# Remodelling a Minibinder Interface on a Fungal Methyltransferase

The surface covered by the binder is a mixed one. Strands, loops and parts of helices on the target bring together positively charged arginines, the nonpolar side chains of leucines, and several tyrosines, with an aspartate and a few polar residues at the margins. A protein that covers such a patch must meet charge in one place and greasy surface in another.

The target is an S-adenosyl-L-methionine-dependent methyltransferase from Pezizomycotina, possibly a single domain of the full protein. Enzymes of this family transfer a methyl group from S-adenosyl-L-methionine to a substrate. The binder is a minibinder of 68 residues. Every structure described here was a computed model, and whether each mutation helped or hurt binding was likewise predicted by computation, with no measurement to confirm it.

Target sequence: MDGDGTVPLDDTYVQTVEHHGRLFQHYAVTQGAYFAPVDEWEISRLELMHSIFCMVFDNRLIFPPVRSPRRILDCGCGGGSWAVAAAQQYPESEVLGIDISPHMMPDDIPDNLDLQVDDLNNRFNYPHNHFDVIHSQMVAGGIHVNRWQSYLGDIYKALRPGGWCQMVEIYFNAQSDNGALTRDHALSRWSRQYLEAMQPWKNPRAPLQLSNWMRSAGFSEVDTRLIPLPMCGWSSDAREYHIGAANSSHVSQLLHTLGLYPMTAFRGMTIEAFEELVAEARIEAANPSLKPYFPLYVCIGRKPRRR

Starting binder sequence: MITAEEFIELANEFLKKMGIDEKLYIEEKSAQEYIELFKKQNIDVVPLSDGDLVFEAPDRQVRIKKKR

A model of the two together, with the target as the first chain:
């Protein structure tokens, strides 16, 4: 089992702690590794988020031109939705999913998928030049502020020459291009509180640096896209309208789930004040007149081919 | 990839939109040096693959579109 250099599961990763009605991984909150819940409500939210991303990406799992990947790594696989989908779409591939939490990992997985518990803040133990594709999605909440350059370096080393890294990150700074969303709106205050609460531990502005870090690590063919991810159905474009309409319930859950621990435990916000902020932010996030969105950054880069 | 001249043009458009009475010159600093100055002012500059620049401040995002 441990020939691939992963850390074996032990009781340290299994323990949970309750905080205001939600379950958190004890290791993660005590080590400052991750501050979102690991309960059934979070599993459901992650499944919903995966379905939203499927709509955004037209069901594409791999963005660069990789025809027949043999080895795929999913960094921070969460409930496993992307990893399971990749294993199903590429049945001849070996897919490895890594997450800090054993709590959310599914039991019934494809034969070509392996799920392992590890903290991405630890140095990679994978063979060099091994994977065809490394997928990194929504890990900015878990990667330590000082780990990012070494994280991209580890990804680079683990990729075969000509292999690709793809990264997907929401920048949790609520925006509206029509000027209606002001600094004093609850949604804006939620973003500010979240970014400030996370900053001592994590880099909540990491989505803005993906291309710089890829280039610094030695990647070529770096491609960066910004997709406004609507929080509700407000777009005049039918496709974007349907994405926003579907994303409305996900945003409602996300505002509570991602804020709960950082704002109450790190910012000293009472649970009552937190719940009021979230309630007001939810109303604004669902208001089509505000045209609210989160910036979604997508970045891909290629490890140069050898000569 | 955006050229230094294209970067300076788009960055000056951003400054004009922000009402900042300053102008950047290619002869004074490189594009990368200007990006670092923006970062010191807590403004991240994100070049996109379509040639646009995104200026990400803590409370505001401004996307400046490449004219060609």
């Amino acid at each position: 089992m441990d020939g691939d250099g992963t850390v074996p599961l032990d009781d340290t990763y299994v323990q949970t702690v309750e905080h205001h009605g939600r379950l958190f991984q004890h290791y993660a909150v005590t080590q400052g590794a991750y501050f979102a819940p690991v309960d059934e409500w979070e599993i459901s939210r992650l499944e919903l988020m995966h379905s939203i991303f499927c709509m955004v990406f037209d069901n594409r799992l791999i963005f660069p031109p990789v025809r027949s990947p043999r080895r795929i790594l999913d960094c921070g696989c969460g409930g496993g939705s992307w990893a399971v989908a990749a294993a199903q779409q590429y049945p001849e591939s070996e897919v490895l999913g890594i997450d800090i939490s054993p709590h959310m990992m599914p039991d019934d997985i494809p034969d070509n998928l392996d799920l392992q518990v590890d903290d991405l803040n630890n140095r990679f133990n994978y063979p060099h030049n091994h994977f065809d594709v490394i997928h990194s999605q929504m890990v900015a909440g878990g990667i330590h502020v000082n780990r990012w350059q070494s994280y991209l370096g580890d990804i680079y080393k683990a990729l075969r020459p000509g292999g690709w890294c793809q990264m997907v990150e929401i920048y949790f700074n609520a925006q509206s291009d029509n000027g209606a969303l002001t600094r004093d709106h609850a949604l804006s205050r939620w973003s500010r509180q979240y970014l400030e609460a996370m900053q001592p531990w994590k880099n909540p502005r990491a989505p803005l640096q993906l291309s710089n870090w890829m280039r610094s690590a030695g990647f070529s063919e770096v491609d960066t896209r910004l997709i406004p991810l609507p929080m509700c159905g407000w777009s005049s474009d039918a496709r974007e309208y349907h994405i926003g309409a579907a994303n409305s319930s996900h945003v409602s859950q996300l505002l509570h789930t991602l804020g709960l621990y950082p704002m109450t435990a790190f910012r000293g916000m009472t649970i009552e004040a937190f719940e009021e902020l979230v309630a007001e932010a939810r109303i604004e996030a669902a208001n089509p007149s505000l045209k609210p969105y989160f910036p979604l950054y997508v970045c891909i880069g290629r490890k140069p081919r050898r000569r | 990839m955006i050229t230094a001249e294209e970067f300076i043009e788009l960055a000056n458009e951003f400054l004009k939109k922000m009402g900042i009475d300053e102008k950047l010159y290619i002869e004074e600093k490189s594009a990368q040096e200007y990006i670092e100055l923006f970062k010191k002012q807590n403004i991240d500059v994100v070049p996109l693959s379509d040639g646009d620049l995104v200026f990400e401040a803590p409370d505001r995002q401004v996307r400046i579109k490449k004219k060609r």

In the starting model, three binder strands and their connecting loops faced the target. On strand 1, Asp44 formed a salt bridge with target Arg205 and a hydrogen bond to target Gln209, Val46 lay against target Leu208 and Tyr297, and Leu48 covered target Thr224 and Leu226. In the loop that followed, Ser49 hydrogen-bonded to target Asp223 and Thr224. On strand 2, Val54 touched target Leu226, and Glu56 sat against target Tyr171 and Leu208. Ala57 and Pro58 made backbone hydrogen bonds to target Asn173, and Gln61, on strand 3, engaged target Gln175 and Tyr293.

Each mutant below was compared with the running best, which at the outset was this starting design.

## 1. Arg60→His

In this binder, Arg60→His was predicted to leave binding essentially unchanged. Arg60, on strand 3, had only grazed target Gln175, and His60 made no lasting contact with the target. Val54, on the neighbouring strand, also lost its contact with target Leu226. A side chain that contributed so little could probably be exchanged at little cost, though the contacts do not show why losing the Val54 contact went unpunished. The starting design remained the running best.

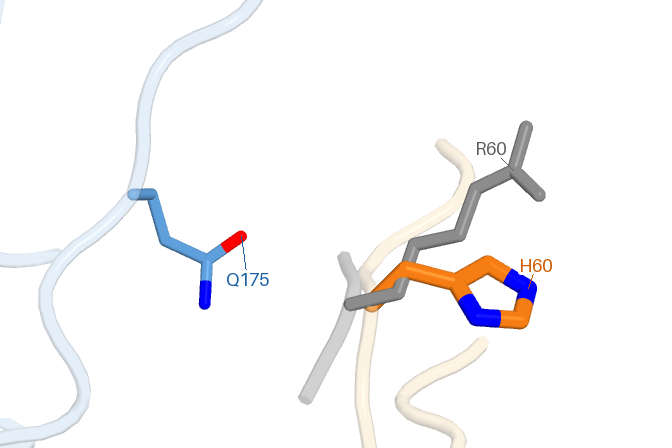
Close-up of Arg60→His near target Gln175, with the old side chain in gray, the new one in orange and the target's residues in blue. The close-ups each come from a single predicted structure, whose polar contacts are dashed; the description keeps to bonds found in a majority of the models.

## 2. Glu56→Val

All told, the Glu56→Val variant was predicted to bind the target more strongly. Glu56, on strand 2, had rested against target Tyr171 and Leu208, with a side-chain hydrogen bond to target Tyr297 and a backbone hydrogen bond to target Arg205. Val56 kept the contact with Tyr171 and Leu208 but gave up both hydrogen bonds, and Gln61 lost its own to target Tyr293. The likely reason for the gain is polarity: an uncharged, nonpolar side chain suits the surface of Leu208 and Tyr171 better than a carboxylate does. Val56 was carried forward in the new running best.

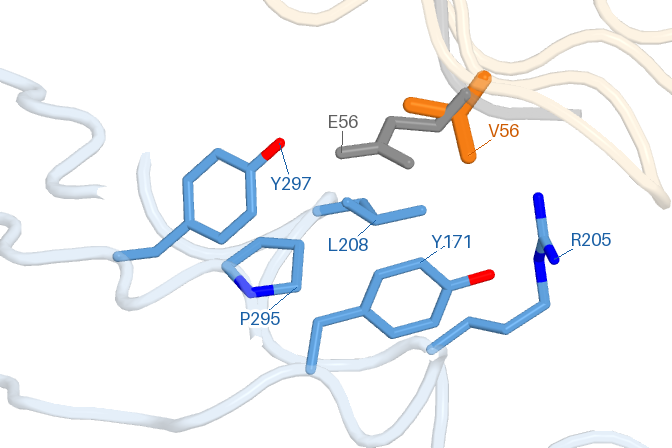
Close-up of Glu56→Val, with target residues Tyr171, Arg205, Leu208, Pro295 and Tyr297.

## 3. Leu10→Met

It would seem that Leu10→Met left predicted affinity for the target higher. Position 10 lies in helix 1, away from the interface, and neither the leucine nor the methionine made a lasting contact with the target. Both side chains are nonpolar and similar in size. The contacts therefore do not explain the improvement, and it is best recorded without a mechanism. Met10 joined Val56 in the running best.

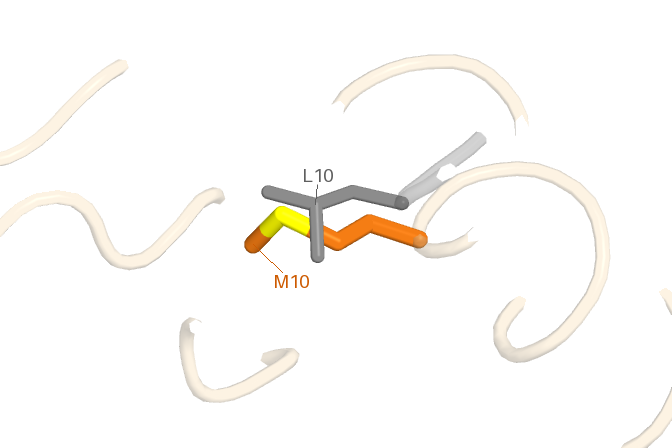
Close-up of Leu10→Met in helix 1, where no target residue is close enough to be drawn.

## 4. Ser49→Phe

The predicted effect of Ser49→Phe on binding was negative. Ser49, in the loop after strand 1, had used its side chain to hydrogen-bond both to target Asp223 and to the backbone of target Thr224, while its own backbone formed a further hydrogen bond with Thr224. Phe49 retained only the backbone pairing and moved against target Arg225, as Leu48 lost its contact with that same arginine. Phenylalanine has no polar group in its side chain, so the loss of the serine's hydrogen bonds probably accounts for the decline. Ser49 stayed in the running best.

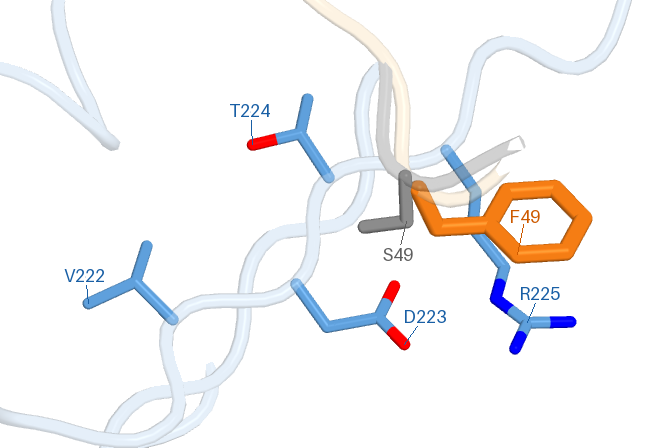
Close-up of Ser49→Phe, with target residues Val222, Asp223, Thr224 and Arg225.

## 5. Leu48→Phe

Scoring Leu48→Phe suggested much poorer predicted binding to the target. In the running best, Leu48 on strand 1 lay across target Thr224, Arg225 and Leu226. With phenylalanine there, the model no longer settled on a trustworthy placement of the binder, so no new contacts can be read from it. Phenylalanine is also nonpolar, which points to its greater bulk as the probable difficulty. The running best kept Leu48.

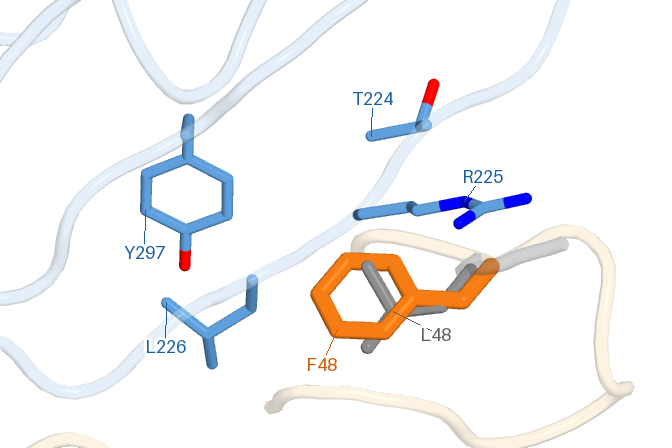
Close-up of Leu48→Phe, the variant laid onto the earlier design's pose, with target residues Thr224, Arg225, Leu226 and Tyr297.

## 6. Gln61→Ser

For the Gln61→Ser variant, predicted binding affinity declined sharply. Gln61, on strand 3, had paired through its backbone with target Gln175 and laid its side chain against target Gln175 and Pro295. Ser61 preserved the backbone hydrogen bond but lost the side-chain contacts. Serine is polar, like glutamine, but much shorter, and it was probably too small to cover the same surface. The mutation was set aside.

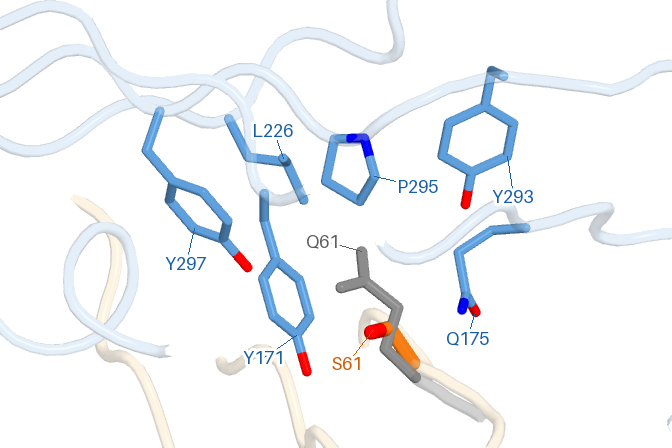
Close-up of Gln61→Ser, with target residues Tyr171, Gln175, Leu226, Tyr293, Pro295 and Tyr297.

## 7. Leu48→Val

In this binder, Leu48→Val was predicted to reduce binding greatly. Where Leu48 had covered target Thr224, Arg225 and Leu226, Val48 made only marginal contact with Thr224. On strand 2, Val56 also lost its backbone hydrogen bond to target Arg205. Valine is nonpolar but smaller than leucine, and the shortfall in size probably left this part of the target poorly covered. Set beside the phenylalanine mutant, the result suggests a site that is sensitive to size in both directions. Leu48 was retained.

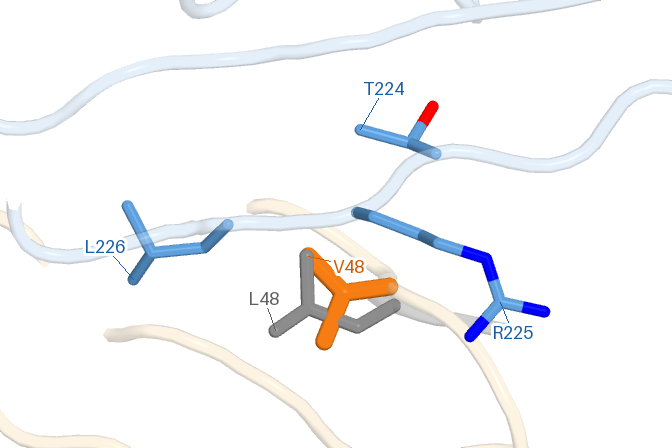
Close-up of Leu48→Val, with target residues Thr224, Arg225 and Leu226.

## 8. Asp44→His

All told, the Asp44→His variant was predicted to bind the target far more weakly. Asp44, on strand 1, had formed a salt bridge with target Arg205 and a hydrogen bond to target Gln209 while touching target Leu208. His44 still lay against Arg205 and Leu208, but the salt bridge and the hydrogen bond were gone, as was the backbone hydrogen bond from Val56 to Arg205. Histidine carries no negative charge to balance the arginine, which is the probable cause of the loss. The running best kept Asp44.

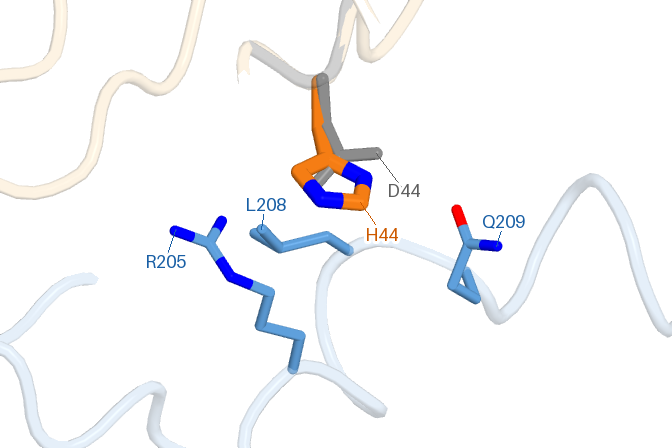
Close-up of Asp44→His, with target residues Arg205, Leu208 and Gln209.

## 9. Gln61→Leu

It would seem that Gln61→Leu left predicted affinity for the target much lower. The glutamine's backbone hydrogen bond to target Gln175 and its side-chain contacts with Gln175 and Pro295 could not be traced in the mutant, because the model gave no reliable placement. Leucine is comparable to glutamine in length but has no polar group, so polarity, as well as reach, appears to matter at this position. Gln61 remained in place.

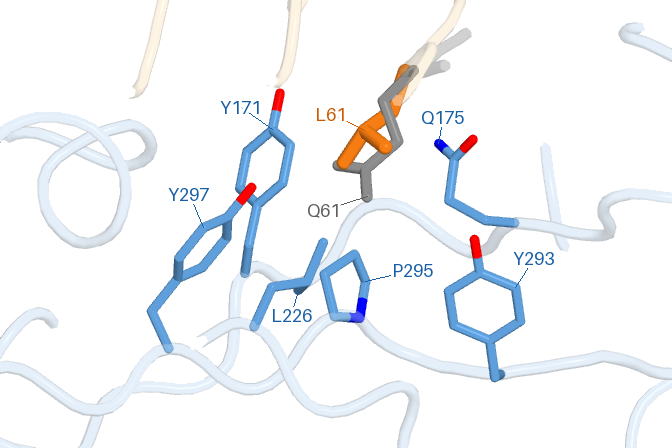
Close-up of Gln61→Leu, with target residues Tyr171, Gln175, Leu226, Tyr293, Pro295 and Tyr297.

## 10. Leu48→Glu

The predicted effect of Leu48→Glu on binding was strongly negative. The mutant was modelled in a different pose: instead of covering target Thr224, Arg225 and Leu226, Glu48 formed a salt bridge with target Arg205, hydrogen-bonded to target Tyr171 and lay against Tyr171 and Asn173. These new polar contacts did not rescue the design. A charged side chain is poorly suited to the nonpolar surface of Leu226, which may be why the original arrangement was abandoned. The running best was unchanged.

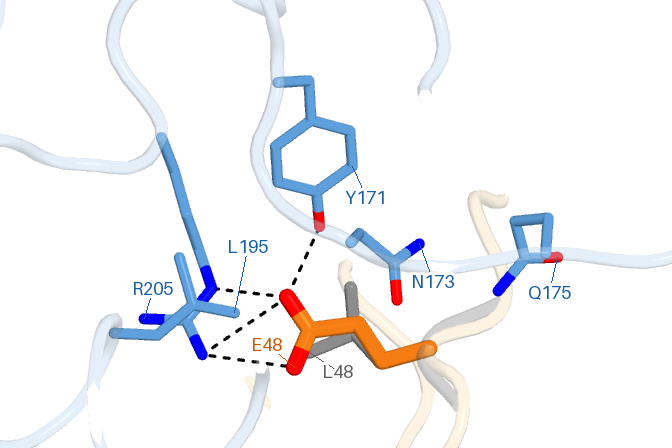
Close-up of Leu48→Glu, the old binder laid onto the new pose, with target residues Tyr171, Asn173, Gln175, Leu195 and Arg205.

## 11. Gln61→Pro

Scoring Gln61→Pro suggested far poorer predicted binding to the target. Once again the model did not converge on a dependable placement, so the fate of the contacts with target Gln175 and Pro295 is unknown. Like leucine, proline lacks the polar side chain of glutamine, and it is shorter as well; either difference could have contributed. Gln61 was kept.

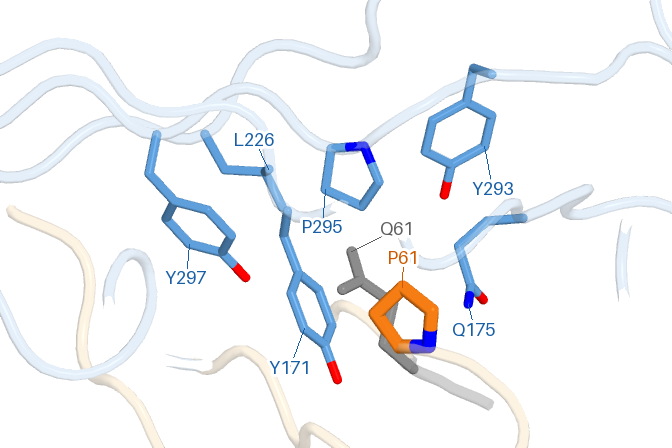
Close-up of Gln61→Pro, the variant laid onto the earlier design's pose, with target residues Tyr171, Gln175, Leu226, Tyr293, Pro295 and Tyr297.

## 12. Val46→Ala

For the Val46→Ala variant, predicted binding affinity fell steeply. Val46, in the middle of the binder's strand 1 contacts, had rested against target Leu208 and Tyr297. With alanine there, the predicted placement became unreliable. Alanine is nonpolar too, but smaller, so the probable fault was lost bulk against Leu208 and Tyr297. Val46 stayed in the running best.

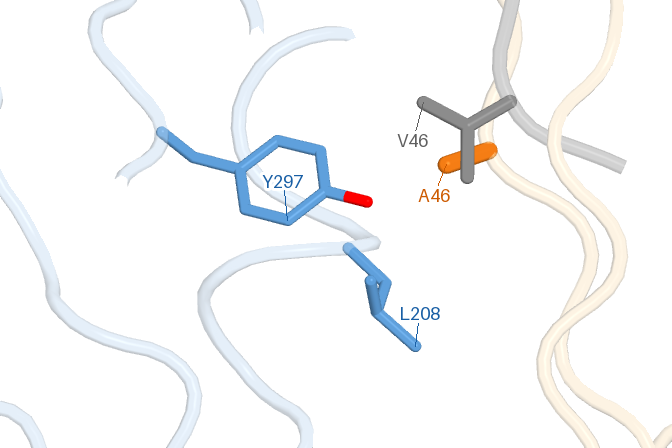
Close-up of Val46→Ala, with target residues Leu208 and Tyr297.

## 13. Glu28→Gly

In this binder, Glu28→Gly was predicted to improve binding. Position 28 lies in a loop remote from the target, and neither glutamate nor glycine made a lasting contact there. The mutation removed a negative charge and an entire side chain, but nothing in the interface shows how that would help. Gly28 was added to Val56 and Met10 in the running best.

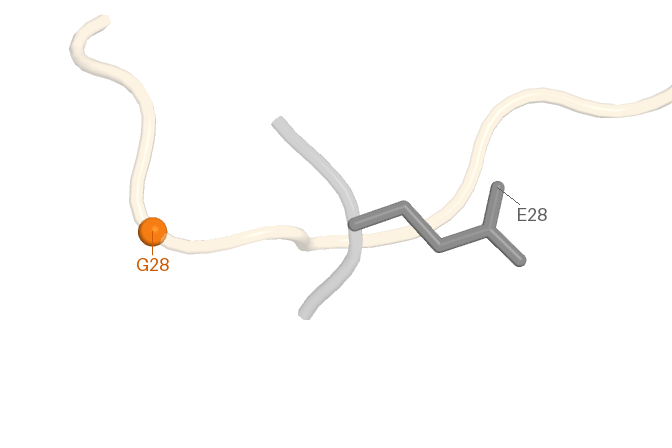
Close-up of Glu28→Gly, the old binder laid onto the new pose, where no target residue is close enough to be drawn.

## 14. Val56→Tyr

All told, the Val56→Tyr variant was predicted to bind the target much more weakly. Tyr56 actually touched more of the target than Val56 had: it kept Tyr171 and Leu208 and added contact and a hydrogen bond with target Tyr297, while Gln61 gained contact and a hydrogen bond with target Tyr293. In exchange, the backbone hydrogen bond to target Arg205 disappeared, Asp44 lost its hydrogen bond to target Gln209, and Leu48 lost target Thr224 and Arg225. Tyrosine is far larger than valine, and its bulk probably disturbed the neighbouring contacts. Val56 was retained.

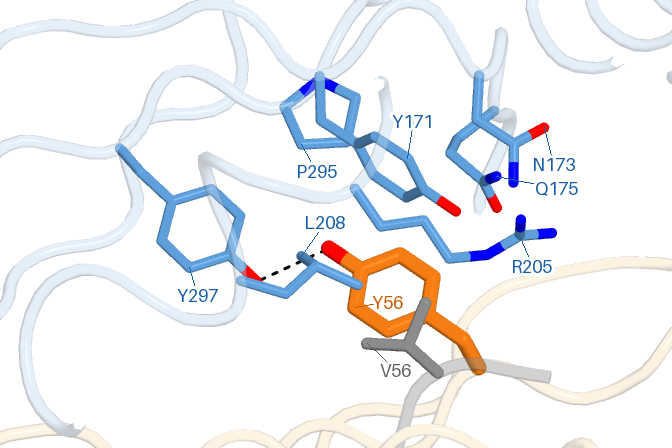
Close-up of Val56→Tyr, with target residues Tyr171, Asn173, Gln175, Arg205, Leu208, Pro295 and Tyr297.

## 15. Arg63→Ile

It would seem that Arg63→Ile left predicted affinity for the target lower. Arg63, on strand 3, had barely met target Leu226, whereas Ile63 lay firmly against it, and Gln61 gained a hydrogen bond to target Tyr293. Elsewhere, Asp59 lost its salt bridge with target Arg192, and Gln61 lost its contact with target Pro295. The nonpolar match with Leu226 was evidently not enough; the lost charge pairing may have outweighed it. Arg63 was kept.

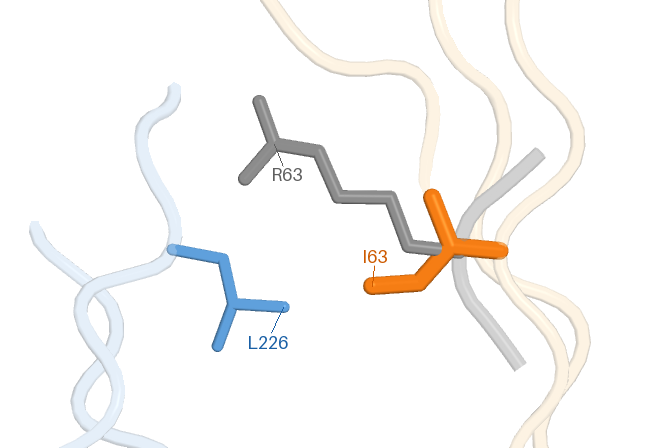
Close-up of Arg63→Ile, with target residue Leu226.

## 16. Ser30→Thr

The predicted effect of Ser30→Thr on binding was neutral. Residue 30 sits in a loop away from the target, and neither side chain made a lasting contact. Serine and threonine are both small and polar, so a negligible change is unsurprising. The running best stood as it was.

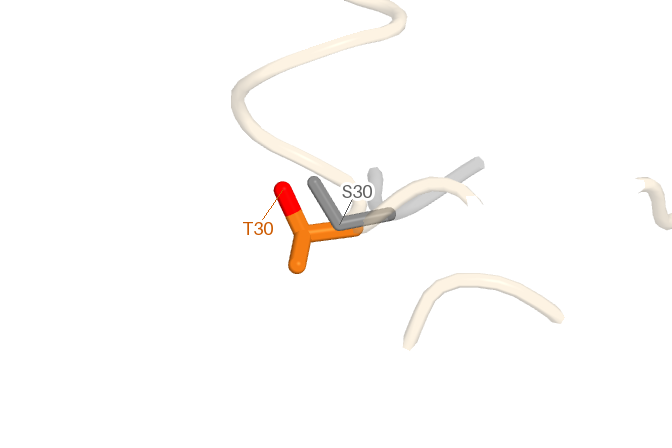
Close-up of Ser30→Thr, where no target residue is close enough to be drawn.

## The final design

The overall best design was therefore the one carrying Glu56→Val, Leu10→Met and Glu28→Gly. It was predicted to bind far better than the starting design, and its modelled interface was well defined.

Final binder sequence: MITAEEFIEMANEFLKKMGIDEKLYIEGKSAQEYIELFKKQNIDVVPLSDGDLVFVAPDRQVRIKKKR

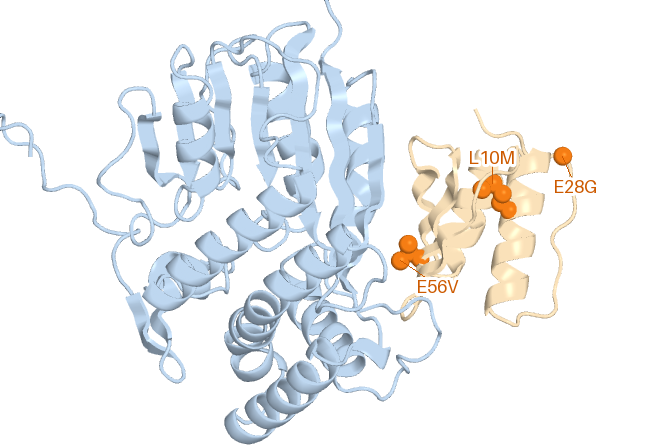
The whole final complex, with the target in pale blue, the binder in pale orange and the side chains that differ from the start shown as orange spheres.

## What this target wants from a binder

The predictions favored a binder whose strand 1 alternated between charge and nonpolar bulk. At position 44, a negatively charged aspartate suited target Arg205, and histidine was no substitute. At position 46, valine was favored over the smaller alanine against target Leu208. At position 48, leucine served best against target Thr224, Arg225 and Leu226: valine, phenylalanine and glutamate all fared far worse, so neither less bulk, more bulk nor charge was tolerated. In the adjoining loop, a small polar serine at position 49 was preferred to phenylalanine beside target Asp223 and Thr224.

On strand 2, position 56 called for a modest nonpolar side chain against target Tyr171 and Leu208. Valine outperformed both glutamate and tyrosine, even though each of those could hydrogen-bond to target Tyr297; extra contacts alone were a poor guide. On strand 3, position 61 favored glutamine, which is both long and polar, over serine, leucine and proline. Nearby, added nonpolar contact at position 63 did not pay, perhaps because the salt bridge from Asp59 to target Arg192 was lost with it.

Positions 30 and 60 tolerated the single changes tried. The gains at positions 10 and 28, away from the target, remain unexplained, so they justify testing such sites but not a general rule. The predictions thus favored preserving the charge pairing, the closely sized nonpolar contacts and the polar loop, and avoiding bulky or charged replacements where a medium-sized nonpolar side chain already fits.